Minibinder variants against a cupin type-2 domain-containing protein

An arginine next to the C-terminus is the most distinctive residue of this site on a cupin type-2 domain-containing protein from leotiomyceta. It offers a binder both a long aliphatic stem for packing and a charged tip for pairing with acids.

Target sequence: MQEPVYNPECPMAKTTTAYQYKLVNCPGKTIVGMLVEYPPNGATPPHRHGGASVSAYVIHGSVLNKMNNDPMRVVEQGGSWYEAPGCHHRISANASQTEPAAFFVTFVIDSETLEREGPSVLLQYDEEYKDVVARKMRG

Starting minibinder, 65 residues: GFTLSEKERAVLRDLARRAFGGDNPLRRKYAQEALDIAQASQEDGSGDEREFDRVLIKLAFFFQI

Structure prediction before any mutation:
Amino acid sequence: MQEPVYNPECPMAKTTTAYQYKLVNCPGKTIVGMLVEYPPNGATPPHRHGGASVSAYVIHGSVLNKMNNDPMRVVEQGGSWYEAPGCHHRISANASQTEPAAFFVTFVIDSETLEREGPSVLLQYDEEYKDVVARKMRG
Amino acid sequence: GFTLSEKERAVLRDLARRAFGGDNPLRRKYAQEALDIAQASQEDGSGDEREFDRVLIKLAFFFQI
């Protein structure tokens, strides 16, 4: 399967923070849960996660996932993946041009980092894509 | 410097209103920074667009629910 290059015309994900908790048994760490919903053709620019450990579980549909220099995988409903701290999430996209997809993601991140930077630290877009993201956020 | 469209200014003002309407100091900090950069650009062209965009991303993430 050919690995797509990020297309700035693709719609962004809708993200919904479900919870945020300081972990009692991991002092200095916060867990954040987030629902990520892709419309058909939805994609996220390449990014990193602020030093978080990330786990994901696909709720509906199928998503494309490429981490670091590993081969891209298609992750179907019920599938999962883990991103270690420092992971470069090079491809995150809906595998479908016609159906929505959704996955639930959990971040475990240093509380100090999250408190200092705010929630945007969880999706640190590569520098060359920040202008595109900002344009979409400007309206 | 840079110019925000009328629509883009409306989005910024809405984000700022939401940030100042609560008691989260980081939200208020980013809102004030974005407003200051945009104002500097309008007043004398000194505001930096890349700096504005980076701050806007940080601010907007609080309200994408």

That arginine, target R138, is surrounded by binder L4, E8, V11, E49, F52, D53 and L56. The binder's third helix supplies most of the interface, running along the target helix that bears E127, D131, A134 and M137 and reaching a largely nonpolar patch around target P119. All structures and outcomes here are computed from models of the interface, and none is measured. Each mutant is compared with the parent sequence, meaning the best design so far, and edits always name binder residues.

1. L56F and K58E alter the third helix, where L56 lies against target M137 and R138 and K58 grazes target S120. The predicted effect is strongly negative. F56 keeps R138 but loses M137, and binder L4, K7 and V11 let go of the target's C-terminal end. New contacts, including a hydrogen bond from E58 to S120 and a salt bridge from binder R50 to target D131, apparently do not compensate. The contacts do not reveal which edit is responsible.

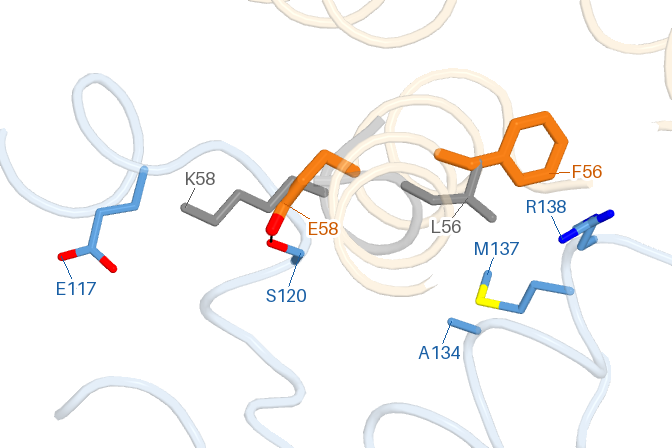
L56F and K58E near target S120, M137 and R138, with old side chains in gray, new ones in orange and target residues in blue. Here and below, any dashes link polar atoms that lie close in one sampled model; only those that persist from model to model count as bonds in the text.

2. Y30T replaces a second-helix tyrosine that hydrogen-bonds to the backbone of target E117, and L56M replaces the leucine on target M137 and R138. The modelled interface deteriorates sharply, leaving no reliable placement of the binder from which to read new contacts. Threonine has a hydroxyl but is probably too short to reach the same backbone.

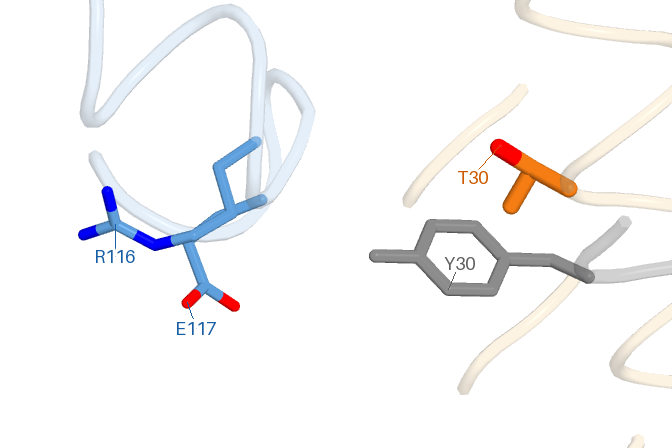
Y30T beside target R116 and E117, laid onto the parent's pose.

3. Y30R changes the same tyrosine at target E117, while R54L changes a third-helix arginine that pairs with target E127 and D131 and leans on K130. This mutant is predicted to be severely damaging, and its position on the target is uncertain. Leucine cannot form either salt bridge, a plausible cost alongside the loss of the tyrosine.

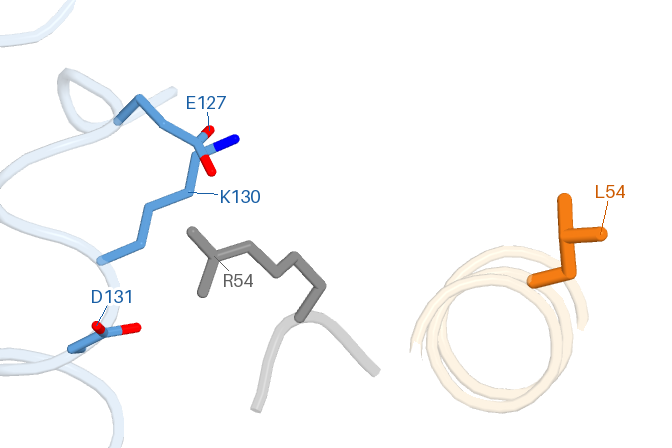
R54L with target E127, K130 and D131, overlaid on the parent's pose.

4. E8Y edits a first-helix residue resting on target R138, and F61R edits the third-helix ring that sits among target P119, S120, L123, Y125 and M137. The pair is expected to reduce affinity greatly. No dependable complex emerges, perhaps because arginine would bury a charge in a mostly nonpolar patch.

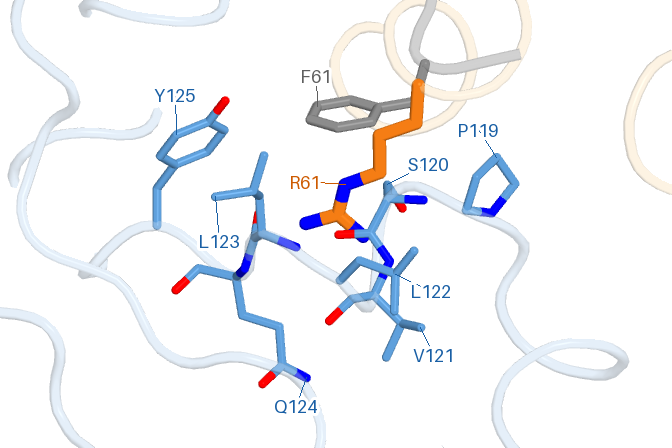
F61R among target P119, S120, L123 and Y125, placed in the parent's pose.

5. Y30N is combined with E49W. Y30 bonds to the target E117 backbone, and E49, early in the third helix, both lies against target R138 and pairs with its charge. The predicted effect is large and negative, with the binding geometry unresolved. Tryptophan gives up the charge pairing, and asparagine likely lacks tyrosine's reach.

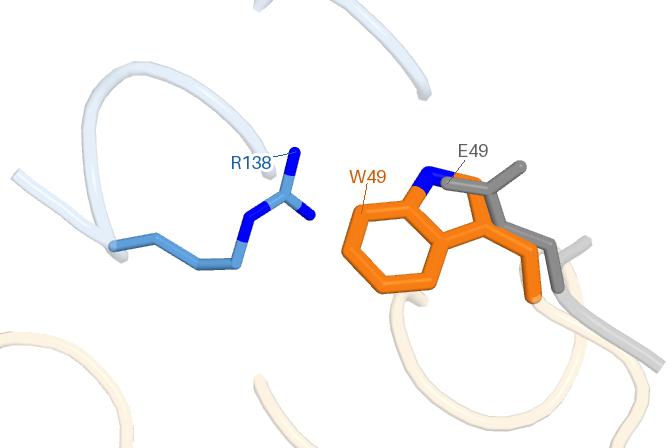
E49W next to target R138.

6. E8T shortens the glutamate lying on target R138, and L26K replaces a second-helix leucine that skims target E115 through G118. These edits are expected to hurt badly. Lysine might seem suited to the nearby acids, but the model cannot place this binder with confidence. Lost packing at either position could be responsible.

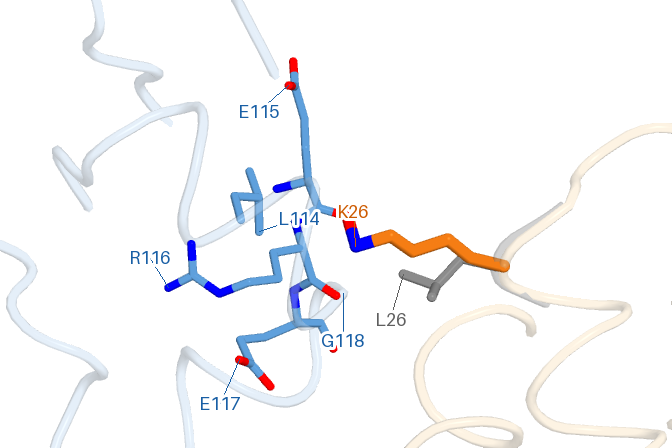
L26K beside the target stretch from L114 to G118.

7. R54Y exchanges the arginine paired with target E127 and D131, while Q64W enlarges a residue in the binder's tail that brushes target T15. The modelled interface deteriorates greatly, and new contacts cannot be assigned. As with leucine, a neutral residue at position 54 forfeits the salt bridges, which may explain the result, though the bulky tryptophan could contribute.

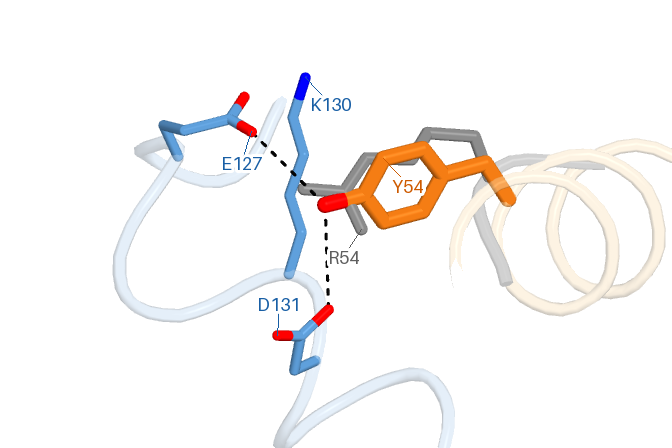
R54Y facing target E127, K130 and D131.

8. I57V trims a third-helix residue nestled among target K130, V133, A134 and M137, and K58R swaps the lysine at the edge of target S120. Although both are conservative, together they are predicted to be highly damaging. The binder has no trustworthy orientation. Position 57 may need the methyl group that valine lacks, but the arginine's part is not isolated.

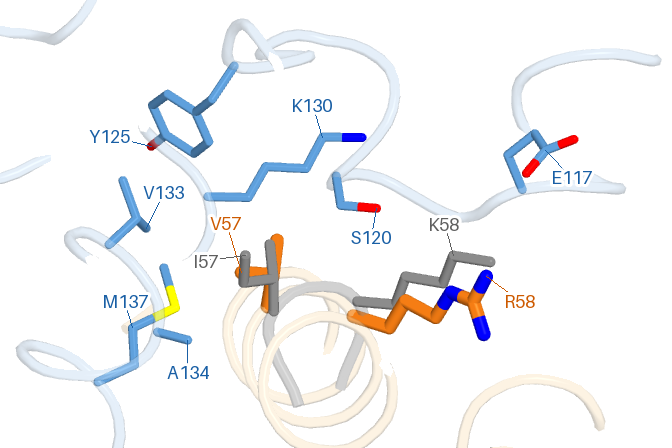
I57V and K58R near target S120, K130, V133, A134 and M137, laid onto the parent's pose.

9. R54Y and I57F put aromatic rings on neighbouring helical turns, where R54 meets target E127, K130 and D131 and I57 covers K130, V133, A134 and M137. A steep reduction in affinity is expected. No settled arrangement is predicted, and crowding by the phenylalanine may compound the missing salt bridges.

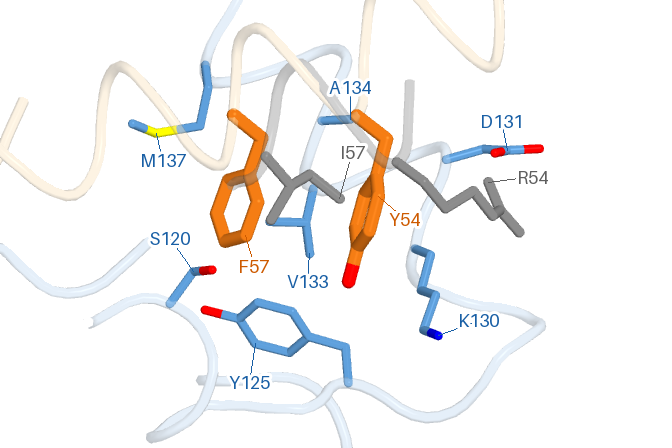
I57F and R54Y against target K130, D131, V133, A134 and M137.

10. K7S shortens a first-helix lysine touching the target's terminal G139, and I37A shortens a second-helix residue with no persistent target contact. The predicted effect is heavily negative, and the docking is uncertain. So little direct contact hardly explains this, although I37 might support the binder's own fold.

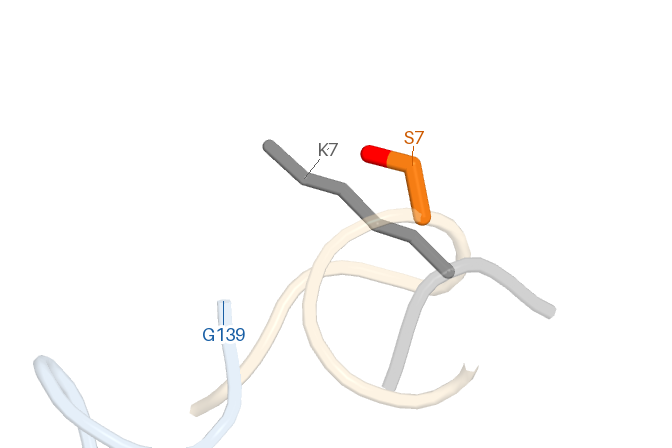
K7S near target G139, superimposed on the parent's pose.

11. F52D and I57E introduce acids into the third helix, where F52 lies on target R138 and I57 on the surface around target V133 and A134. The mutant is predicted to be very damaging and has no reliable bound structure. Despite the nearby target K130 and R138, carboxylates are probably poor substitutes for nonpolar packing, since they are costly to strip of water.

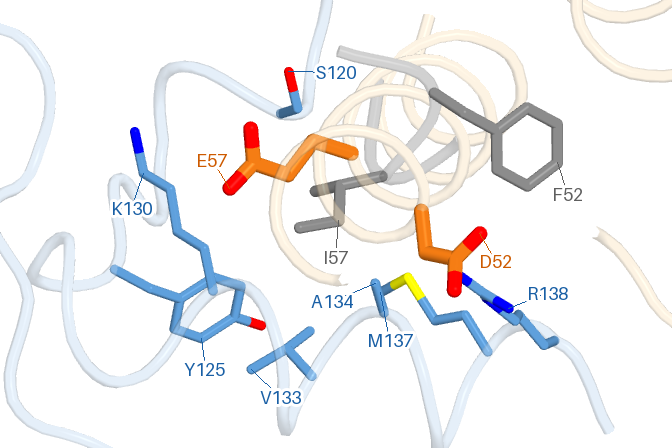
I57E and F52D with target K130, V133, A134, M137 and R138, set in the parent's pose.

12. L4E, in the binder's opening loop, accompanies E49Y. Both original residues touch target R138, and E49 also forms a salt bridge with it. The combination is expected to hurt greatly, and the model leaves its contacts undetermined. An acid on a loop may be unable to stand in for one held beside the arginine by a helix.

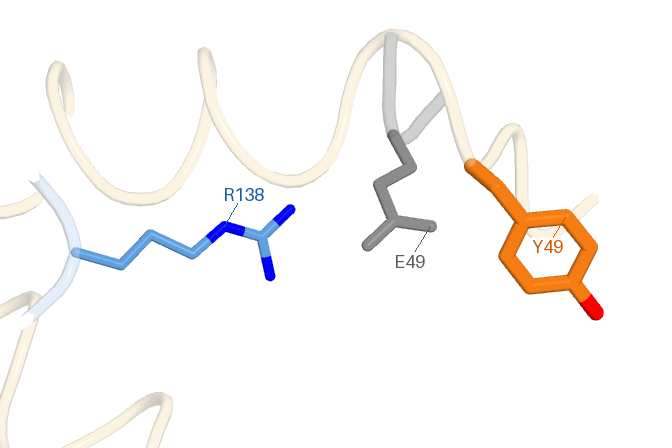
E49Y beside target R138, overlaid on the parent's pose.

13. Y30N is now paired with Q64F, replacing the hydrogen-bond partner of the target E117 backbone and the glutamine that grazes target T15. The modelled interface deteriorates severely, with no clear binding mode. Threonine, arginine and asparagine at position 30 all accompany large losses, suggesting that tyrosine's reach matters, though a second edit is always present.

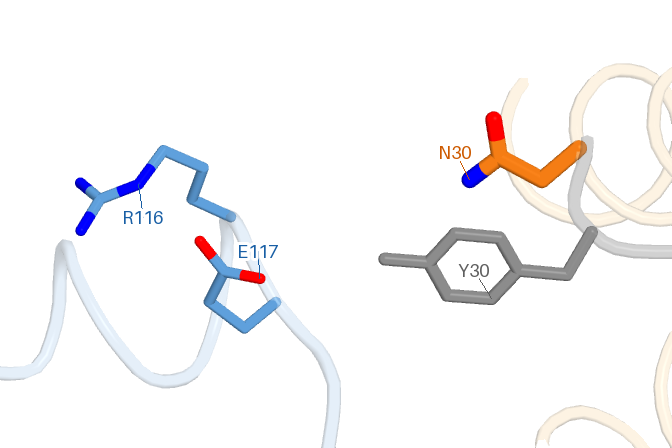
Y30N near target R116 and E117, placed in the parent's pose.

14. V11D changes a first-helix valine against target R138, and F61V changes the ring spanning target P119, S120, L123, Y125 and M137. Affinity is expected to fall sharply. The binder's placement is doubtful, but valine is likely too small to span that patch, and aspartate removes a nonpolar contact with the arginine.

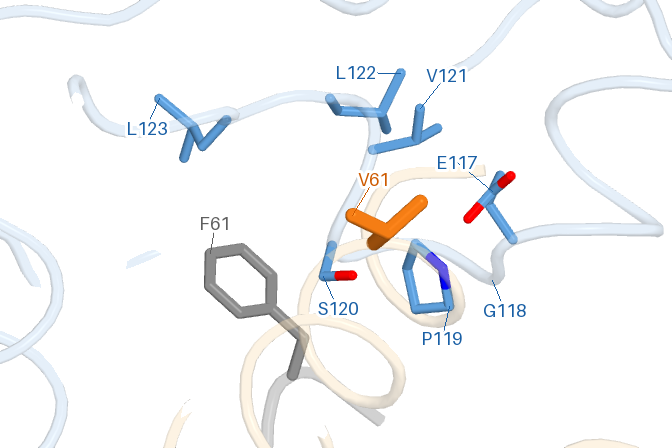
F61V by target P119, S120 and L123, laid onto the parent's pose.

15. E49W and F61L act at opposite ends of the third helix, on the salt bridge to target R138 and the packing around target P119 and Y125. The predicted effect is again strongly negative, without a credible bound arrangement. Leucine may cover the patch less fully than a flat ring, but the lost acid could equally account for the result.

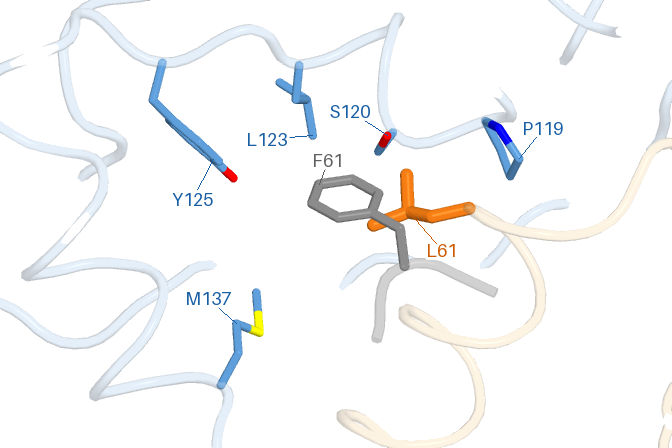
F61L among target P119, S120, L123, Y125 and M137.

16. R27A removes a second-helix arginine with no lasting target contact, and L56F enlarges the leucine on target M137 and R138. The modelled interface improves, and this mutant becomes the parent sequence. F56 touches both M137 and R138, and binder R50 gains a salt bridge to target D131, while binder L4, V11 and E49 stop packing against R138. The broader ring may suit the long methionine and arginine side chains. Yet mutant 1 also carries L56F and gains the same salt bridge, so the accompanying edit matters: R27A may help indirectly, K58E may hurt, or both.

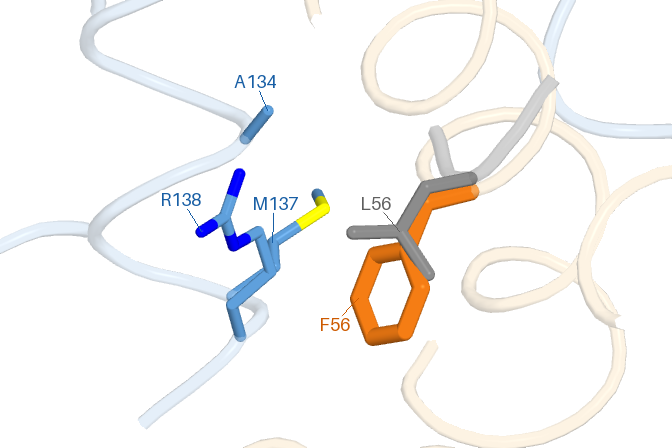
L56F beside target A134, M137 and R138.

17. I57F and K58S are made in the new parent sequence, where I57 still sits among target K130, V133, A134 and M137 and K58 just reaches target S120. They are predicted to be severely damaging, and no convincing complex results. Valine, glutamate and phenylalanine at position 57 all appear in much poorer mutants, consistent with a close fit for isoleucine. Every mutant edited at position 58 also fares badly, however.

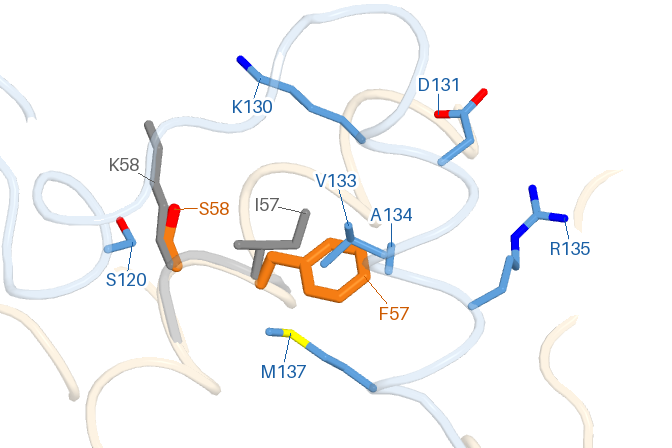
I57F and K58S near target S120, K130, V133, A134 and M137, superimposed on the parent's pose.

18. D53N and I65Q edit the third helix and the binder's last residue. In the parent sequence, D53 rests on target A134 and forms salt bridges with R135 and R138, but also lies near the like-charged target D131. I65 rests on target T15. The pair is predicted to be advantageous, and both edits are kept. N53 stays on A134 and hydrogen-bonds to D131 and R138. Q65 only brushes target T15 and T16, while binder Q64 gains a hydrogen bond to T15, and the charge of binder R54 no longer sits close to that of target K130. A neutral amide can both donate and accept hydrogen bonds, so it plausibly suits a spot between an acid and a base, although the tail edit may share the credit.

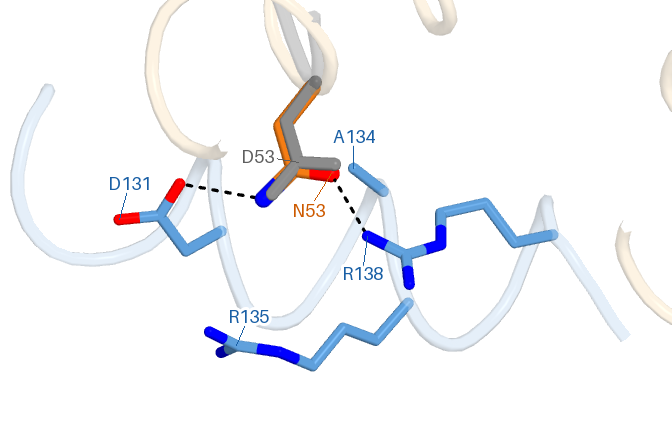
D53N amid target D131, A134, R135 and R138.

The best design overall is mutant 18, which carries R27A, D53N, L56F and I65Q. It ranks far above the starting design, and its interface is predicted with confidence.

Final sequence: GFTLSEKERAVLRDLARRAFGGDNPLARKYAQEALDIAQASQEDGSGDEREFNRVFIKLAFFFQQ

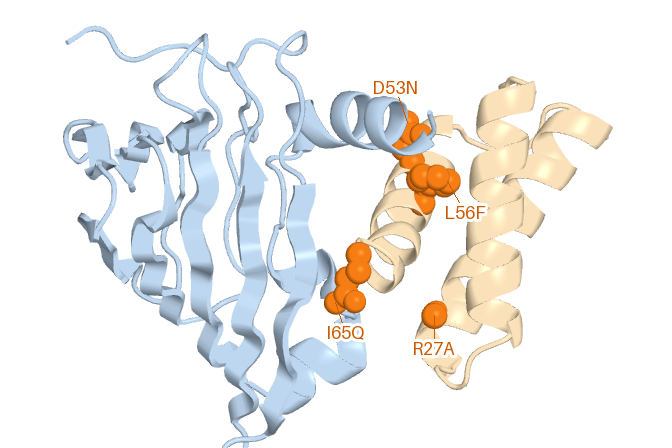
The whole final complex, with the target in pale blue, the binder in pale orange and side chains that differ from the start as orange spheres.

The predictions favor a binder that surrounds target R138 with both acids and nonpolar side chains. In the final design, binder E8 and E49 pair with its charge while V11, F52 and F56 lie against it, with F56 also covering target M137. Along the same target helix, they favor arginines at binder positions 50 and 54 facing target E127 and D131, a neutral amide at 53 between target D131 and R138, and isoleucine at 57 against target K130, V133 and A134. The patch around target P119, L123 and Y125 appears to suit phenylalanine at 61, with binder F62 also on P119. At the margins, binder Y30 reaches the target E117 backbone and binder Q64 bonds to target T15.

The predictions disfavor mutants that put charge at nonpolar positions 11, 26, 52, 57 or 61, resize 57 or 61, remove the charge at 49 or 54, or replace Y30. Binder K58 and I37 also deserve caution despite making little or no target contact. Because every mutant carries two edits, these preferences are inferences from pairs, and they are firmest where different substitutions agree, at binder positions 30, 49, 54, 57 and 61.